Client: My target is a dual specificity protein phosphatase from Caligidae, possibly a single domain of it: MSFSMDPRSVNATTGKYLMRTFNVEPPEKRLMPGYPTFRGYGDRLKIGIDCDEIYPGIIIGSGITAKNMDYLNKIGITHILNTAENDVNLNPGKFAKQGIRYKGFRCMDVPHADISQYFDECAEFIDLALSFSQTKVFVACLLGFSRSTAIVAAYLMKKKGFTATQAITEMRSIREVKPNVGFLQQLGKLDDTLRKERFRRKY

The starting design is a 71-residue minibinder: MNLVEITFAVLREALRRFPDEREVEVTMPADDEEELEEARAAAEEVARADDDEVARIEVDGDQVAFTLERR

Predicted starting complex, target first:
């Protein structure tokens, strides 16, 4: 893994700063939704369930966790957002039968993939879901560390006023998320756009 | 849709992400007989694989155990 920055990146400084947030280890003890005792990543993997509630009503997790309908029902998932349909085929019909709203898109977990094209529609999906009581949104990609994180970070920035650094730092305090460097740069660009929009609104 | 494909994709990425681990494993319940049949067929195929990684699938009742180990 390389921490070097693309020299042609317009937002290289912000992306480089975000990369530094990954030197902070997450809390050693994390309780998964529906589990009363601590489970480390290895133990989570063995039972095929690995997810964390990184913001009230928003859970990030792996694709195999998202396939576990019994677990999703147990923890009260009402909405699922598949950020990696190219890697994780969740069969929207199965979710429809359970009354679970489904949204998904295809995106490779590589720095040159444009995940930012999905920021607006996914933020609206999450925001609408959480506007109702007793809703929970499960946001999945393959491992639940990169694509899903970028999407939830964008939601926190657009709808809850977080900076890119605040969003990533908050999520890393709960789950060891690590979006690829290109996604971090795209979050940095969103941060600049939102900052400019807030400044313009003052005038 | 294929339980086997997504599970090994997760295990391969987990193994890449955690380079100190020599193997990763997971046990998953199968949803139905079709998934069990897919797992049994895959178990025979992975036994013949000659990759940089050694895969194993074991079916016990409605449970499917997947293992991926570095060669």
């Amino acid at each position: 893994m390389s921490f070097s920055m693309d020299p042609r990146s317009v937002n290289a400084t912000t992306g480089k700063y975000l990369m530094r947030t990954f030197n902070v280890e997450p809390p050693e003890k994390r309780l998964m939704p529906g589990y009363p005792t601590f489970r480390g990543y290895g133990d989570r993997l063995k039972i095929g369930i690995d997810c964390d509630e990184i913001y009230p009503g928003i859970i990030i997790g792996s694709g195999i966790t998202a396939k576990n309908m019994d677990y999703l029902n147990k923890i009260g998932i009402t909405h699922i957002l598949n950020t990696a349909e190219n890697d994780v085929n969740l069969n929207p019909g199965k979710f429809a039968k359970q009354g679970i709203r489904y949204k998904g898109f295809r995106c490779m977990d590589v720095p040159h993939a444009d995940i930012s094209q999905y920021f607006d529609e996914c933020a609206e999906f999450i925001d609408l879901a959480l506007s109702f009581s007793q809703t929970k949104v499960f946001v999945a990609c393959l491992l639940g560390f990169s694509r899903s994180t970028a999407i939830v970070a964008a939601y926190l920035m657009k709808k809850k006023g977080f900076t890119a650094t605040q969003a990533i730092t908050e999520m890393r305090s709960i789950r060891e998320v690590k979006p690829n460097v290109g996604f971090l740069q795209q979050l940095g660009k969103l941060d600049d756009t939102l900052r400019k929009e807030r400044f313009r609104r003052k005038y | 849709m294929n339980l086997v494909e997504i599970t090994f994709a997760v295990l391969r990425e987990a193994l890449r992400r955690f380079p100190d681990e020599r193997e990763v494993e997971v046990t998953m319940p199968a949803d139905d007989e079709e998934e069990l049949e897919e797992a049994r067929a895959a178990a025979e195929e992975v036994a013949r694989a000659d990759d940089d990684e050694v895969a194993r699938i074991e079916v016990d009742g409605d449970q499917v155990a997947f293992t991926l180990e570095r060669r």

How does it sit?

Consultant: The binder's first helix lays Ile6, Ala9, Val10 and Leu11 across a hydrophobic surface that includes target Leu45, Ile64, Leu142 and Leu143. Just beyond it, binder Phe18 meets target Tyr41. The binder's first strand runs alongside, with Val26 on target Leu45, Met28 on target Ile64, and Thr27 pairing backbones with target Lys46, which also forms a salt bridge with binder Glu25. All structures and binding effects here are computed and would need experimental confirmation.

Client: Take that as the reference, to be replaced whenever a step improves on it. Is the variant with serine in place of Met1 worse at binding?

Consultant: No, it's predicted to be better. Met1 only grazes target Asn89, and serine makes no lasting contact, so the contacts don't explain the gain. Ser1 joins the reference.

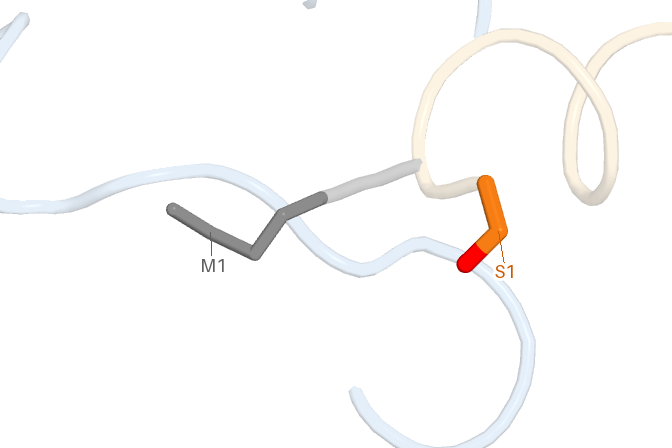
Serine in place of binder Met1, with the old side chain gray and the new one orange; target residues, blue in close-ups, are too distant to appear here. Only one of the repeated predictions is pictured each time, with dashes for its possible hydrogen bonds; the text goes by what most predictions agree on, which may be fewer bonds.

Client: Suppose tryptophan were introduced in place of Phe18. What would happen to binding?

Consultant: It's expected to improve. The larger ring on this loop keeps target Tyr41 and also reaches Phe145, plausibly burying more aromatic surface. Binder Ile6 and Glu13 also pick up target Asn89 and Leu142, respectively. Trp18 is carried forward.

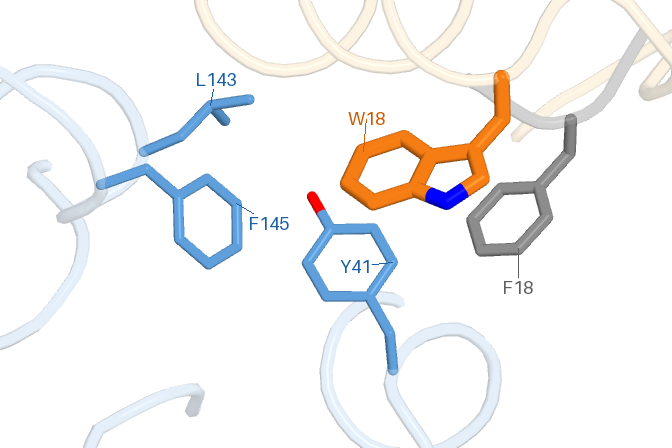
Tryptophan in place of binder Phe18, with target Tyr41, Leu143 and Phe145.

Client: Does the variant with lysine in place of Ile6 bind less well than the reference?

Consultant: Yes, far less well by prediction, with no reliable bound arrangement. From the first helix, Ile6 nestles against target Ile64, Val88 and Asn89. Lysine would probably bury a charge in that largely greasy patch. Ile6 stays.

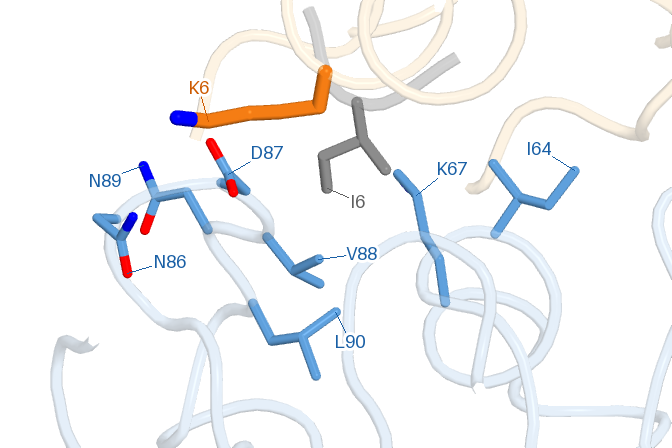
Lysine in place of binder Ile6, overlaid on the reference pose, with target Ile64, Lys67, Val88 and Asn89.

Client: Estimate whether leucine in place of Asn2 improves, impairs, or maintains binding.

Consultant: It's predicted to impair it severely, leaving the binder's placement uncertain. Asn2, in the opening loop, hydrogen-bonds to target Asn89, including its backbone. Leucine's side chain cannot make those bonds, which may explain the loss. Asn2 stays.

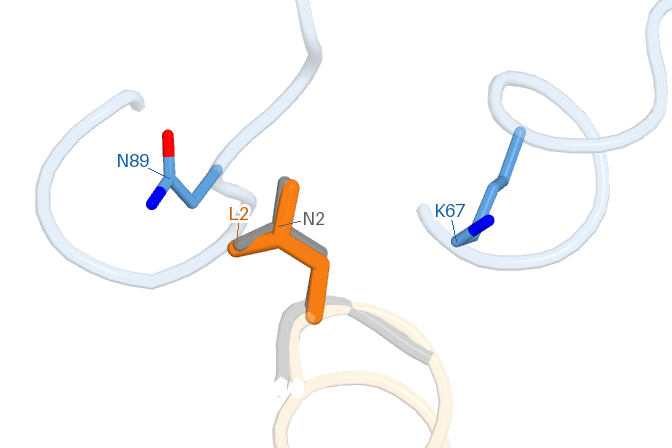
Leucine in place of binder Asn2, with target Lys67 and Asn89.

Client: Is that leucine, combined with tryptophan in place of Ile6, worse than the reference?

Consultant: Yes, predicted binding is far worse, and no convincing complex emerges. Asn2's bonds to target Asn89 are again forfeited, and tryptophan may crowd target Ile64 and Val88, though its own effect isn't isolated. Neither is kept.

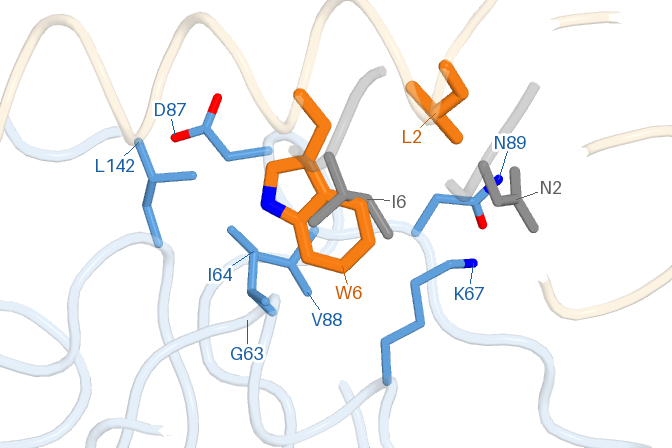
Leucine and tryptophan in place of binder Asn2 and Ile6, with target Ile64, Val88, Asn89 and Leu142.

Client: Suppose the next step puts tyrosine in place of Met28. What happens?

Consultant: Binding is expected to weaken greatly, with no dependable docking. Flexible Met28 reaches from the strand onto target Ile64, where a rigid ring with a hydroxyl probably fits poorly. The reference stands.

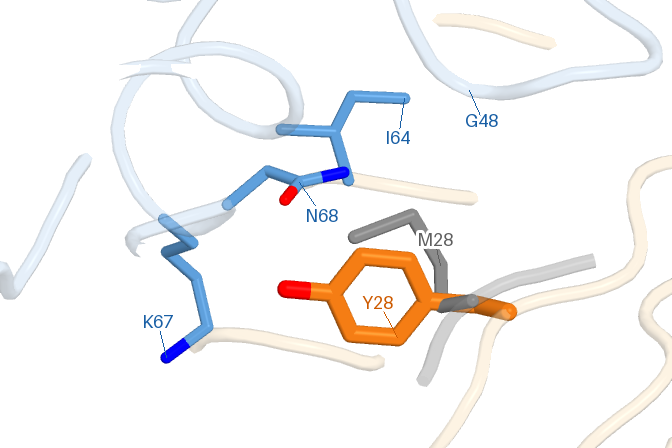
Tyrosine in place of binder Met28, with target Gly48, Ile64, Lys67 and Asn68.

Client: Does the variant with tyrosine in place of Val26 bind less well?

Consultant: Yes, much less well in the prediction, which cannot place it with confidence. Val26 rests on target Leu45, right beside the backbone pairing, and extra bulk could push the strand away. Valine remains.

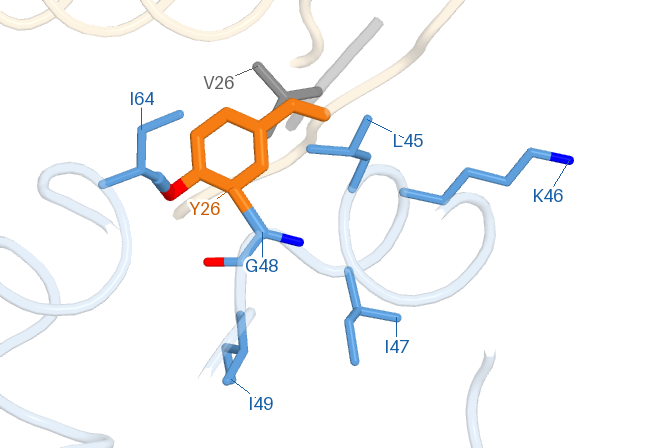
Tyrosine in place of binder Val26, with target Leu45, Lys46, Ile47 and Ile64.

Client: Estimate the effect of histidine in place of Asn2 together with arginine in place of Leu11.

Consultant: The pair is predicted to impair binding badly, with no trustworthy fit. Histidine may not reproduce the hydrogen bonds to target Asn89, while arginine brings charge to the helix's hydrophobic contact with target Leu45. Either could be responsible, and both are dropped.

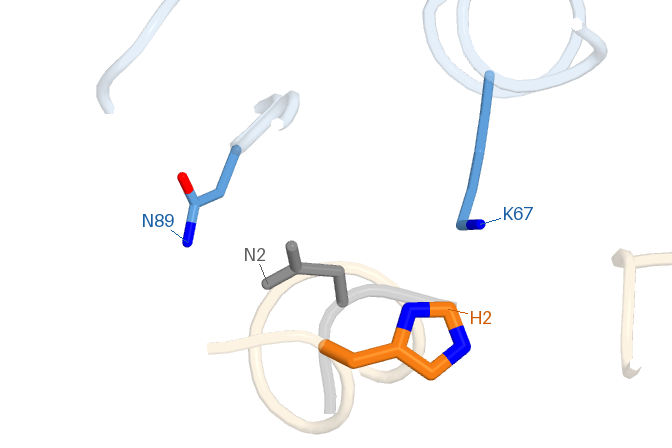
Histidine in place of binder Asn2, overlaid on the reference pose, with target Lys67 and Asn89.

Client: Is the variant with arginine in place of Glu25 and alanine in place of Glu35 worse at binding?

Consultant: Yes, it's predicted to be worse. Glu25 lies against target Lys46, whereas arginine only brushes that residue and Leu45. Alanine removes the second helix's salt bridge to target Lys67. The first helix's contacts also shift around target Asn89 and Leu142. Losing acids beside lysines is a plausible cause, but this step can't apportion it. The reference is unchanged.

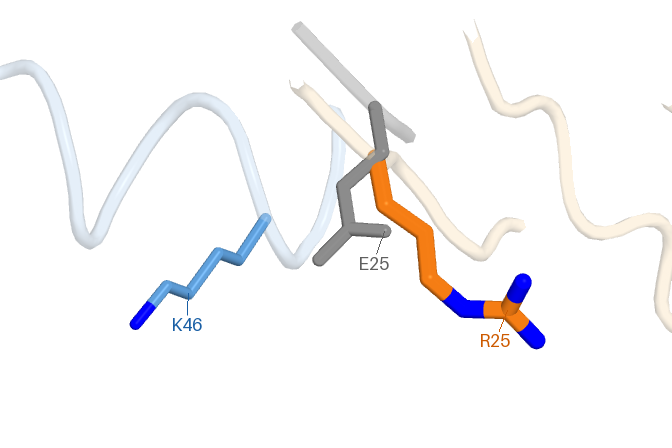
Arginine in place of binder Glu25, with target Lys46.

Client: Suppose proline were introduced in place of Arg16. What would happen?

Consultant: Little change in binding is expected. Neither residue holds a contact with the target. Elsewhere, binder Ala14 takes up target Leu45 as Val26 leaves it, and binder Trp18 and Met28 reach target Gly42 and Lys67. Proline usually disrupts helices, but may be tolerated this near the first helix's end. The reference keeps Arg16.

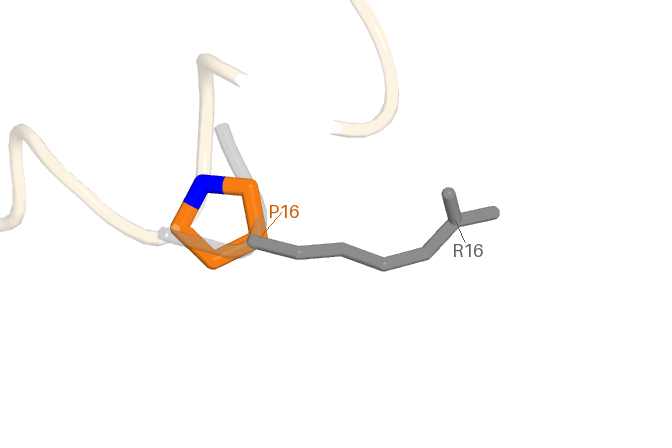
Proline in place of binder Arg16, with the old binder overlaid on the new pose and no target residue near enough to draw.

Client: Does the variant with glutamate in place of Val26 bind less well?

Consultant: Yes, computed binding is far poorer, and the binder finds no clear seat. Glutamate would set a charge against target Leu45. Taken with the tyrosine result, this suggests the position needs something compact and nonpolar, so Val26 stays.

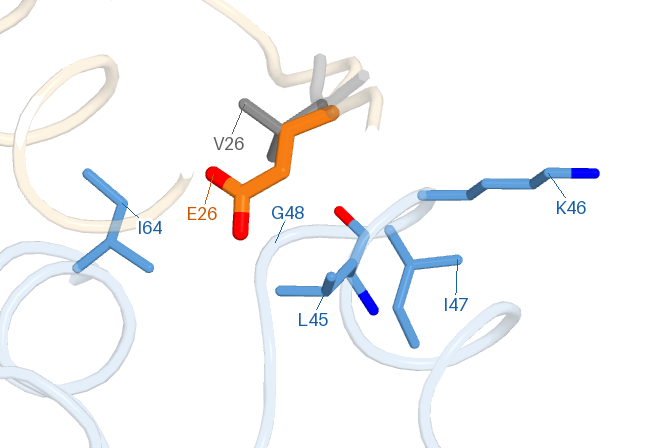
Glutamate in place of binder Val26, with target Leu45, Lys46, Ile47 and Ile64.

Client: Estimate whether asparagine in place of Pro29 improves, impairs, or maintains binding.

Consultant: It's expected to impair it greatly. Pro29, on the first strand, merely skims target Asn68, and asparagine has no stable contact. Binder Ile6 and Glu13 lose target Asn89 and Leu142, although binder Asp32 gains a salt bridge to target Lys94. These shifts hardly explain so large a loss; perhaps proline's rigidity shapes the following loop. Pro29 is retained.

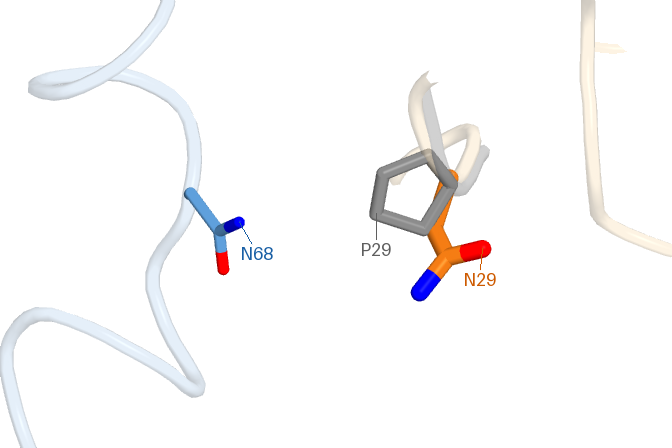
Asparagine in place of binder Pro29, with target Asn68.

Client: Is arginine in place of Glu25, on its own, worse than the reference?

Consultant: Yes, modelled binding is worse. Close contact with target Lys46 again becomes a glancing one, possibly because the positive charges repel. This substitution therefore costs something even with Glu35 intact, and it is set aside.

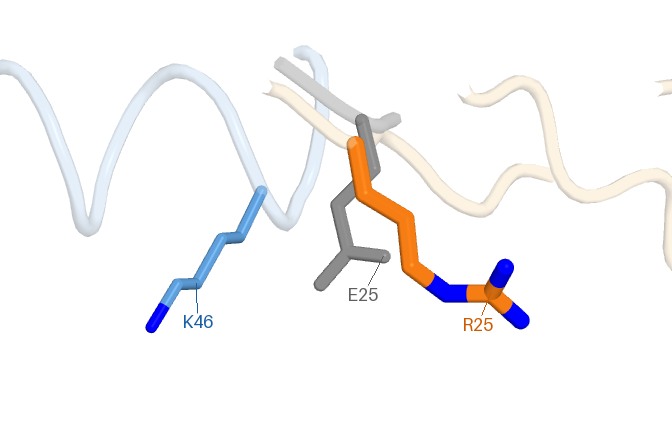
Arginine alone in place of binder Glu25, with target Lys46.

Client: Suppose there were lysine in place of Glu25 and glutamate in place of Pro29. What then?

Consultant: Binding is predicted to weaken sharply, with no credible bound position. Lysine would face target Lys46 with a like charge, and the proline near target Asn68 is gone. Earlier steps make both suspect, though their shares are unknown. Neither is adopted.

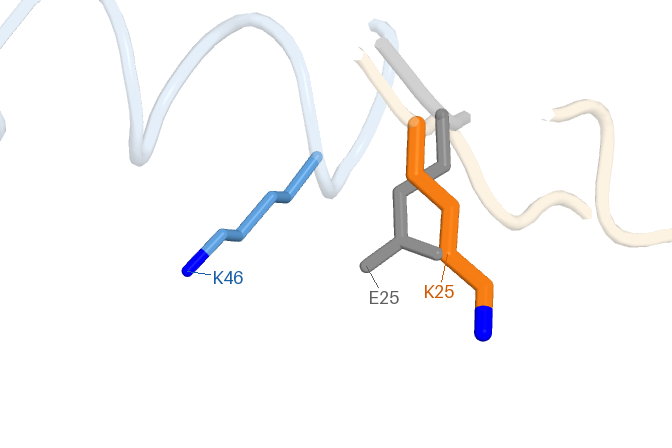
Lysine in place of binder Glu25, with target Lys46.

Client: Does the variant with tyrosine in place of Glu13 and glutamine in place of Asp31 bind less well?

Consultant: No, it's predicted to bind better. On the first helix, Glu13 leans on target Leu142 and Leu143; tyrosine keeps Leu143 and reaches target Tyr41 and Phe145, surroundings that should suit a ring. In the loop, Gln31 exchanges aspartate's salt bridges to target Lys67 and Lys94 for contact with target Asn68 and a hydrogen bond to the backbone of Met69. Among other shifts, binder Asn2 bonds to the backbone of target Asp87, and binder Thr7 meets target Ile64. Neither substitution can be credited alone, and both enter the reference.

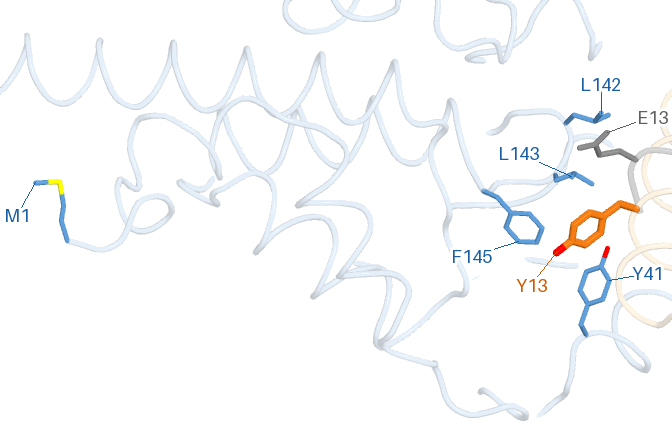
Tyrosine in place of binder Glu13, with target Tyr41, Leu142, Leu143 and Phe145.

Client: Which design comes out best overall?

Consultant: The one carrying Ser1, Tyr13, Trp18 and Gln31, which has a confidently modelled interface and far better predicted binding than the start: SNLVEITFAVLRYALRRWPDEREVEVTMPAQDEEELEEARAAAEEVARADDDEVARIEVDGDQVAFTLERR

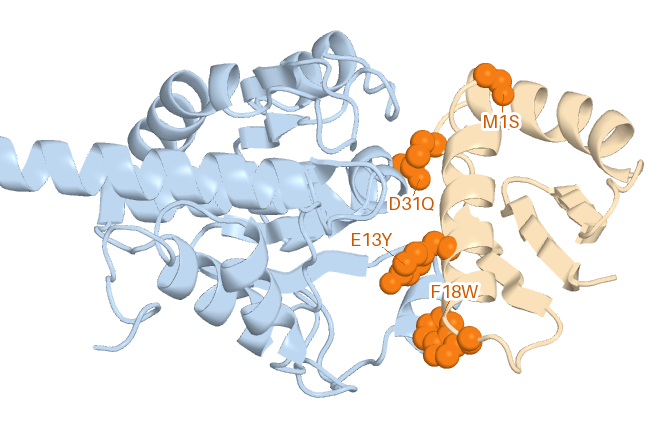
The whole final complex, with the target pale blue, the binder pale orange and side chains that differ from the start as orange spheres.

Client: So what does this target want from a binder?

Consultant: The predictions favor a nonpolar center, with binder Ile6, Val10 and Met28 around target Ile64, and binder Leu11 and Val26 on target Leu45. They favor aromatics toward target Tyr41 and Phe145: tryptophan at binder position 18, and tyrosine at 13, at least when paired with Gln31. Around the rim, they favor Asn2 hydrogen-bonding to target Asn89, Thr27 pairing backbones with target Lys46, and an acid at position 25. Ser1 and Pro29 are preferred too, for less clear reasons. They argue against charge at binder positions 6 and 26, bulky rings at 26 and 28, a positive side chain at 25, and giving up Asn2 or Pro29.